Q: What surface does this minibinder cover on its target, a bacterial DUF1684 domain-containing protein?

Target sequence: MQVQEFTDKVSFQMQTSTGDVREYQKYGKFKFVVEGIEAELTIYENEHGFFLPFIDSLAGKETYPAGRYLEPEPSAGDYFFIDFNLAYNPYCAYNEKWSCPLTPAENRLKVPIRAGEKLFHE

Starting binder: QEYSYSFKSIEDYLQFLRDNGIKLSESNEPLPHQQPPPGGDDPEDQLIIRMHNALREYRRRLRR

Here is the predicted structure of the unmutated complex.
């Protein structure tokens, strides 16, 4: 996917499930089409690399209520490999004691993302 | 191509890996951006980490 890198990478204080806050930068955004509907997501970056937390419209029904994660991979130029088949549930879905980033409001989608890991039902 | 996965238990997750010929990862390094609880040696957490790593490694190989 072609990513529009932000000229000024704004610092973002990422909230977590345990109440601590982690610093990220807003790296850029990309647009995509799913089920005929255009959507947009912001990619974040910190010392561990790129991070893409997102919540789709199926959250709480078919997908994990708090959202899912991806790590976009830079490719040639301004392209990133972003594959929703790789979307995974935070470890908090399996053990609530993990400290997991909470999805920023801007990455709450109004469209379904049906690929990747679905809700874990124990 | 679009793939999705749903698991009812850890055993169901392991069965999914077996059915698709996916070996459990030798890596127990957590995926980035998440921090383990203090004391961090829970065998079940290590299994979950290795299962997620296995699926990610498998799908990245298919992409190449």
């Amino acid at each position: 996917m072609q990513v529009q890198e932000f000229t000024d990478k704004v610092s973002f204080q990422m909230q977590t499930s345990t109440g601590d806050v982690r610093e990220y930068q807003k790296y850029g955004k990309f647009k995509f089409v799913v089920e005929g509907i255009e959507a947009e997501l912001t990619i974040y970056e910190n010392e561990h690399g790129f991070f893409l937390p997102f919540i789709d419209s199926l959250a709480g029904k078919e997908t994990y209520p708090a959202g899912r994660y991806l790590e976009p991979e830079p490719s040639a130029g301004d392209y990133f490999f972003i594959d929703f088949n790789l979307a995974y549930n935070p470890y908090c879905a399996y053990n609530e004691k993990w400290s997991c980033p909470l999805t920023p409001a801007e990455n709450r989608l109004k469209v379904p993302i049906r690929a990747g890991e679905k809700l874990f039902h124990e | 191509q679009e793939y999705s996965y749903s698991f009812k238990s850890i055993e169901d997750y392991l069965q999914f890996l077996r059915d698709n010929g996916i070996k459990l990862s030798e890596s127990n390094e957590p995926l980035p951006h998440q921090q383990p609880p203090p004391g961090g040696d829970d065998p079940e957490d290590q299994l979950i980490i290795r299962m997620h790593n296995a699926l990610r490694e498998y799908r990245r190989r298919l992409r190449r």

A: It covers a broad, loop-rich face. The binder's N-terminus runs along target residues R114 to H121, while its middle loop and second helix surround the target's aromatic Y88, Y91, Y94 and W98. All structures and binding effects here come from modeling, with no experimental test. Each mutant is compared with the incumbent, the best design so far, and edits always name binder residues.

Q: What happens with Y3→R, S6→R and Q35→K?

A: Y3 contacts target N85 and G116, S6 hydrogen-bonds to the target's L119 backbone, and Q35 bonds to target R22 and S99. The combination is predicted to improve binding and becomes the incumbent. The backbone bonds persist, and R6 adds packing against target K118. That may help, since K35 loses the R22 bond and puts like charges together, but no edit can be credited alone.

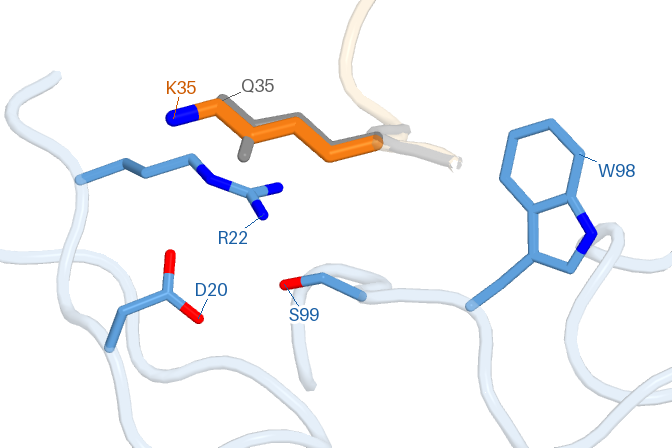
Q35→K near target R22, W98 and S99, with the old side chain gray, the new one orange and target residues blue. Here and below, any dashes link polar atoms that lie close in one sampled model; some don't hold up in repeat predictions, and the text doesn't count them.

Q: And D41→L with R63→A?

A: D41 has no steady partner; R63 forms a salt bridge with target E73 and touches F81. This pair is computed to be favorable, so both edits carry forward. L41 packs against target W98, and A63 keeps F81 without the bridge. Leucine plausibly suits the tryptophan ring better than a charged aspartate, though the effects are not separated.

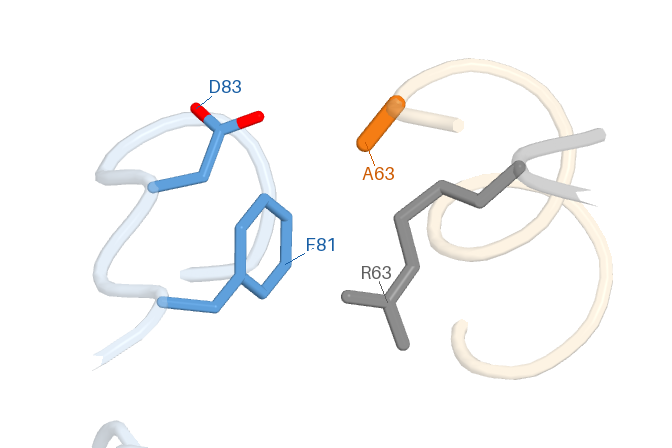
R63→A near target F81 and D83, with the old binder overlaid on the new pose.

Q: What about H33→L and R64→V?

A: H33 lies against target Y24 and F51 and hydrogen-bonds to R22, Y24 and F50; R64 has no lasting contact. The mutant is predicted to impair binding severely. L33 still packs there but loses the Y24 and F50 bonds, while V64 finds no partner. This site probably needs histidine's polar ring.

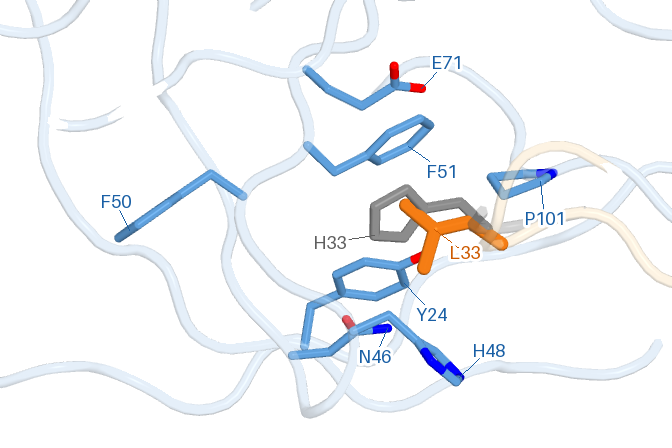
H33→L among target Y24, H48, F50 and F51.

Q: How do S9→E and L31→V fare?

A: S9 grazes target F120. L31 rests on target Y88 and Y91, bonding to the latter through its backbone. Together the edits are computed to be strongly unfavorable. V31 keeps those partners and E9 remains peripheral, but binder I10 and H52 lose target Y94. The shorter, branched valine may disturb the packing, although the new charge could also contribute.

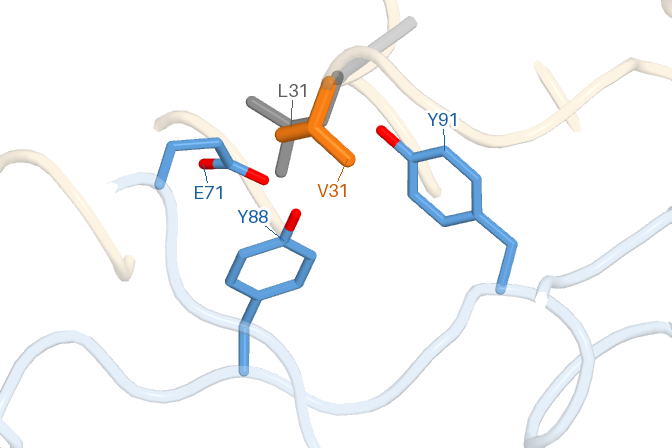
L31→V beside target Y88 and Y91.

Q: What of Q1→R, I10→M and R60→V?

A: Q1's backbone bonds to target N85, I10 touches target Y94 and F120, and R60 pairs with target E73. The set is predicted to be harmful. R1 keeps its bond, but M10 loses Y94 and V60 trades the salt bridge for contact with target L86. Either loss could matter.

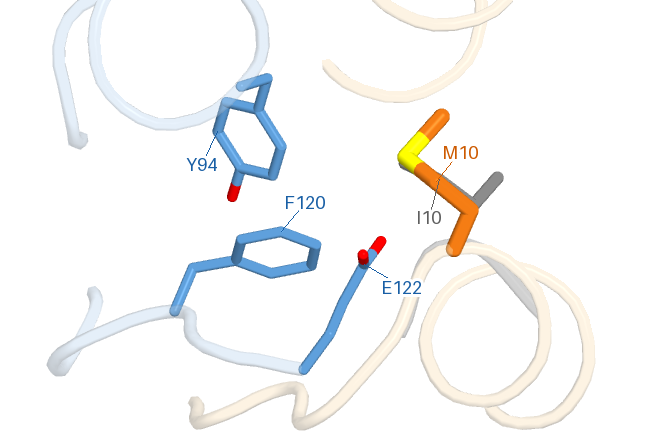
I10→M near target Y94, F120 and E122.

Q: What does P32→K do?

A: P32 sits against target E71. Replacing it is predicted to impair binding. K32 packs on target H48 and forms no salt bridge with E71. Proline restricts backbone motion, so lysine may loosen the loop.

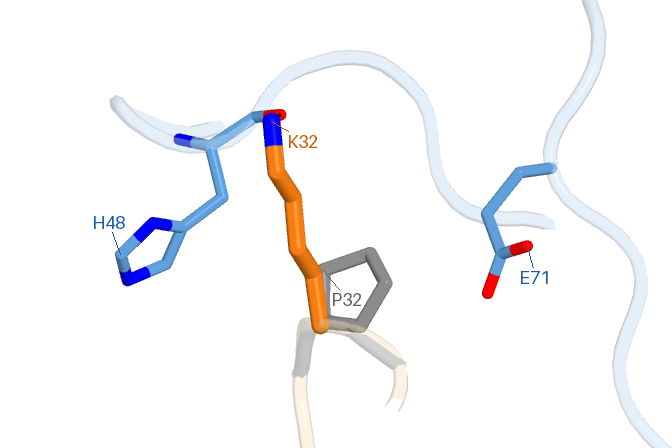
P32→K near target H48 and E71.

Q: And R3→K?

A: R3 touches target N85 and uses its backbone to bond to N85 and G116. The swap is predicted to be harmless, with no clear gain, so arginine stays. K3 loses the packing but keeps the bonds, suggesting that the backbone matters most here.

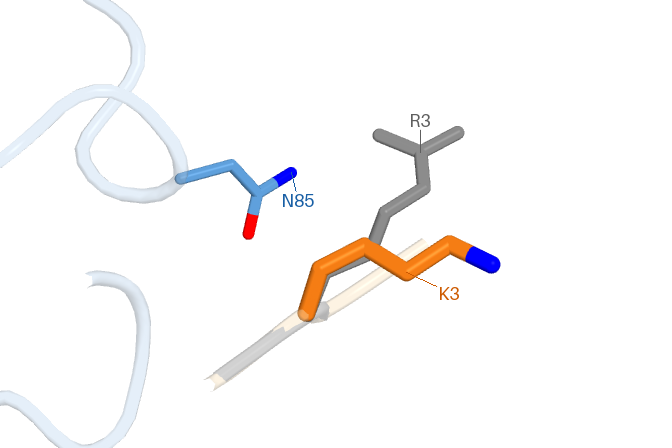
R3→K beside target N85.

Q: What about P32→F with R64→H?

A: P32 touches target E71, and R64 has no steady partner. The result is computed to be unfavorable. F32 meets target H48 and H64 reaches target F81, while binder L31 and I48 lose packing on target Y91. As with lysine, removing proline may alter the loop's shape.

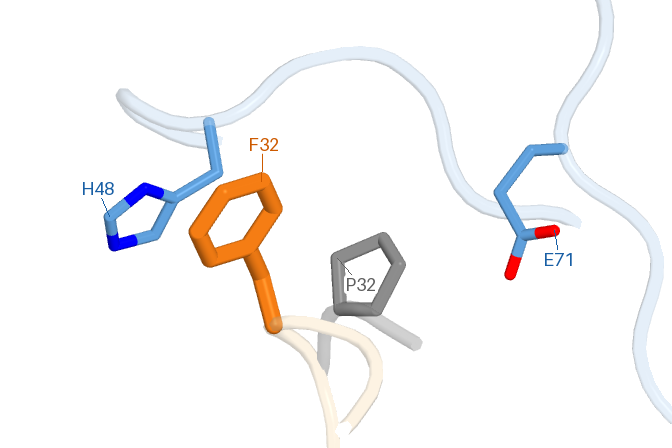
P32→F near target H48 and E71.

Q: How do R6→K, I49→T and A63→F turn out?

A: R6 contacts target K118 and L119, I49 packs against target Y91 and W98, and A63 touches target F81. The trio is predicted to be very harmful. K6 keeps its contacts, F63 shifts to target D83, N85 and L86, and T49 only brushes the aromatic rings. A smaller, polar residue in that hydrophobic spot is a likely cause, though it is not isolated.

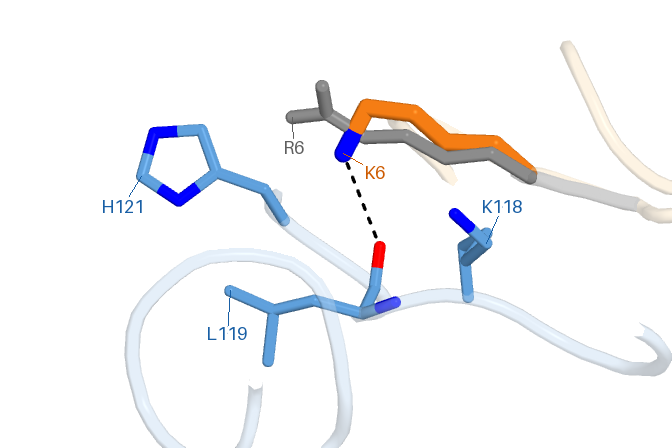
R6→K beside target K118, L119 and H121.

Q: What happens with P37→W?

A: P37 lies against target K97 and W98. Tryptophan here is predicted to impair binding greatly. W37 keeps only K97, and binder Q34 also loses W98. Proline's compact ring probably fits against W98 in a way the bulky replacement cannot.

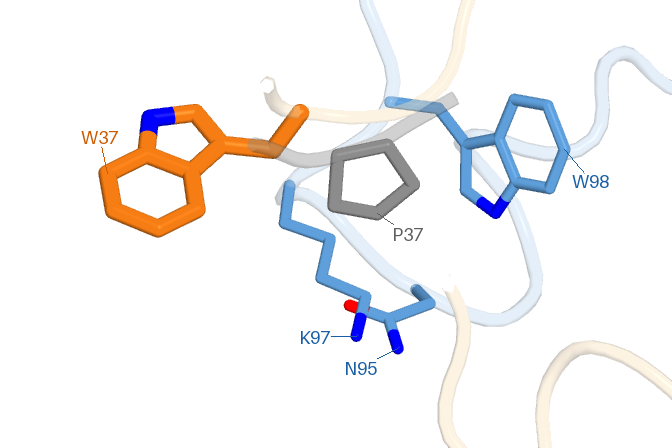
P37→W near target N95, K97 and W98.

Q: And R6→L?

A: R6 packs along target K118 and hydrogen-bonds to the L119 backbone. This edit is computed to be highly unfavorable. L6 retains the packing but loses the bond, which serine, arginine and lysine all make. The position appears to need a side chain that donates a hydrogen bond.

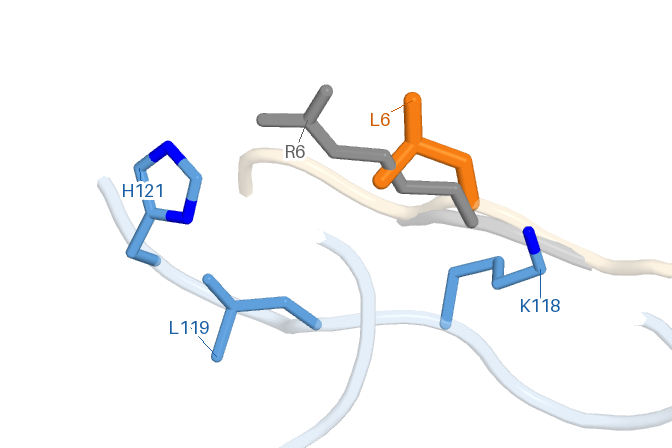
R6→L beside target K118, L119 and H121.

Q: What does I49→L do?

A: I49 rests on target Y91 and W98. The change is predicted to be helpful, making this mutant the incumbent. L49 touches the same rings, while nearby contacts shift: binder H52 gains target Y88, and binder L31 loses its packing on Y91. Leucine may fit better and favors a helix more than isoleucine does, but the contacts alone do not settle the reason.

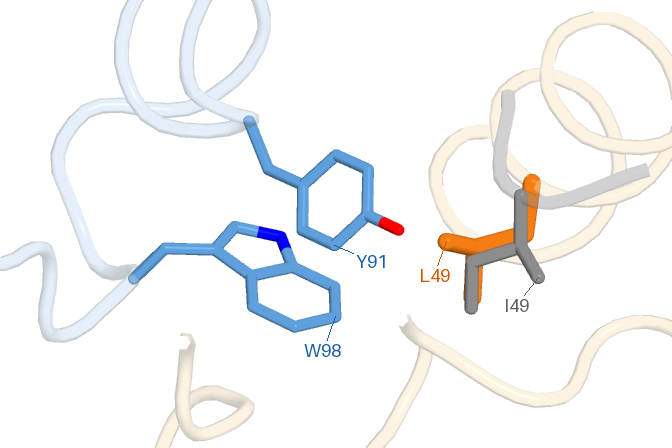
I49→L against target Y91 and W98.

Q: What about L31→F with I48→V?

A: L31 now packs on target Y88, keeping its backbone bond to Y91, and I48 touches target Y94. The pair is predicted to impair binding sharply. F31 packs on both Y88 and Y91, V48 keeps Y94, and binder H52 moves from Y88 to Y94. The larger ring may crowd the site.

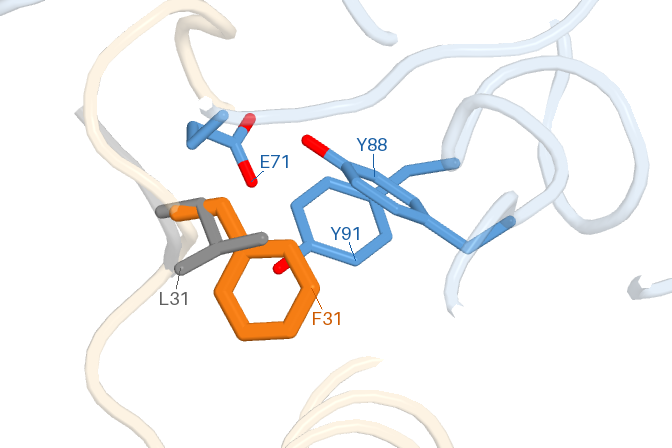
L31→F, from the mutant with I48→V, near target Y88 and Y91.

Q: And L31→F alone?

A: From the same leucine contacts with target Y88 and Y91, the edit is computed to be strongly unfavorable. F31 adds packing on Y91 and nothing is lost, so the contacts do not explain it. Phenylalanine suffices for a large predicted penalty, perhaps because its rigid ring fits poorly.

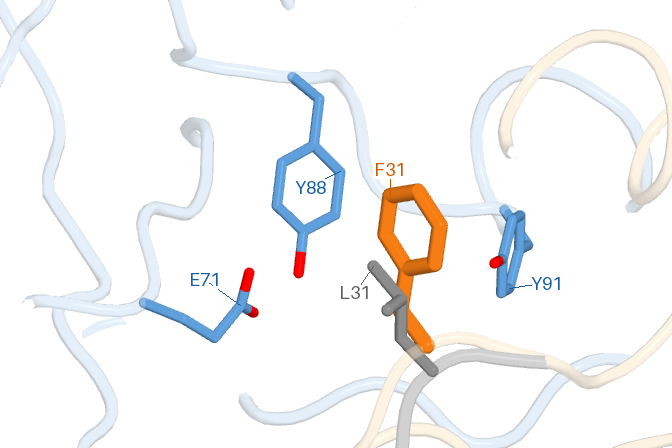
L31→F alone, near target E71, Y88 and Y91.

Q: How about L31→F with E57→A?

A: L31 contacts target Y88 and Y91, whereas E57 has no steady partner. This mutant is predicted to be very harmful. F31 again packs on both tyrosines, A57 makes no lasting contact, and binder H52 exchanges target Y88 for Y94. Phenylalanine probably accounts for the loss.

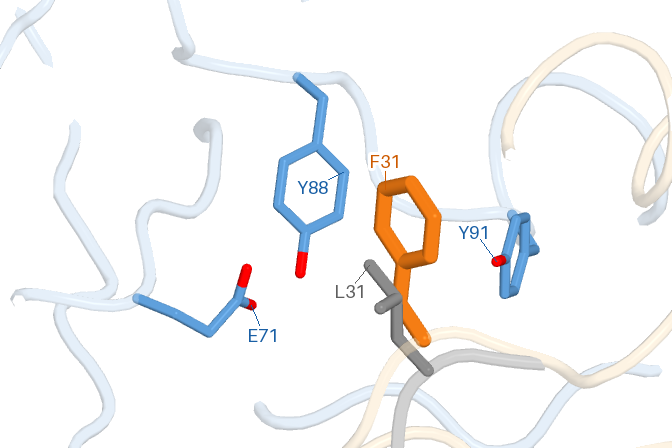
L31→F, from the mutant with E57→A, near target Y88 and Y91.

Q: And L31→F, I48→V and H52→L together?

A: L31 and H52 both contact target Y88 and Y91, and I48 touches target Y94. They are computed to be deeply unfavorable as a set. F31 and V48 pack as in the earlier pair, L52 lies on Y91 and Y94, and binder D45 loses its hydrogen bond to target W98. With phenylalanine present, the other edits cannot be judged separately.

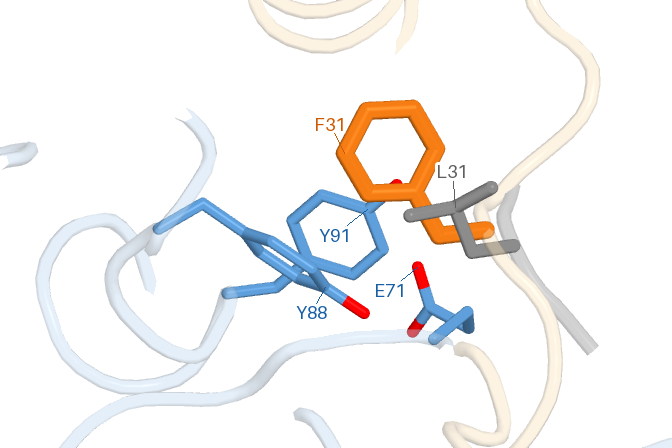
L31→F, from the mutant with I48→V and H52→L, near target Y88 and Y91.

Q: Which design comes out best?

A: The one carrying Y3→R, S6→R, Q35→K, D41→L, I49→L and R63→A. It is predicted to bind far better than the start, with a confidently modeled interface.

Best binder: QERSYRFKSIEDYLQFLRDNGIKLSESNEPLPHQKPPPGGLDPEDQLILRMHNALREYRRRLAR

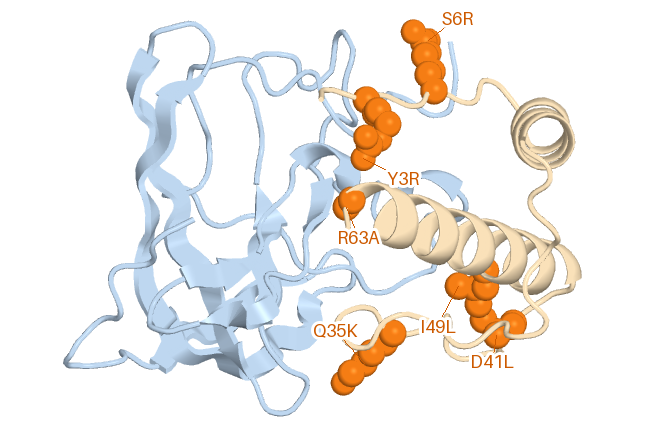
The final complex, with the target pale blue, the binder pale orange and side chains that differ from the start as orange spheres.

Q: What does this target want from a binder?

A: The predictions favor medium-sized hydrophobic side chains against the target's aromatic patch: leucine at binder position 31 on Y88, at 49 on Y91 and W98, and possibly at 41 on W98. They also favor proline at 32 and 37.

Polar contacts flank that patch. The favored design has a hydrogen-bond donor at binder position 6 for the target's L119 backbone, and histidine at 33 for target Y24 and F50. Position 3 bonds through its backbone and accepts arginine or lysine. Binder D45 bonds to target N95 and W98, and binder R56 and R60 pair with target E71 and E73, though none of these is varied alone.

The predictions argue against phenylalanine at 31, leucine at 6, and lysine at 32 or tryptophan at 37. Valine at 31, leucine at 33 and threonine at 49 are also suspect, though each appears only alongside other edits.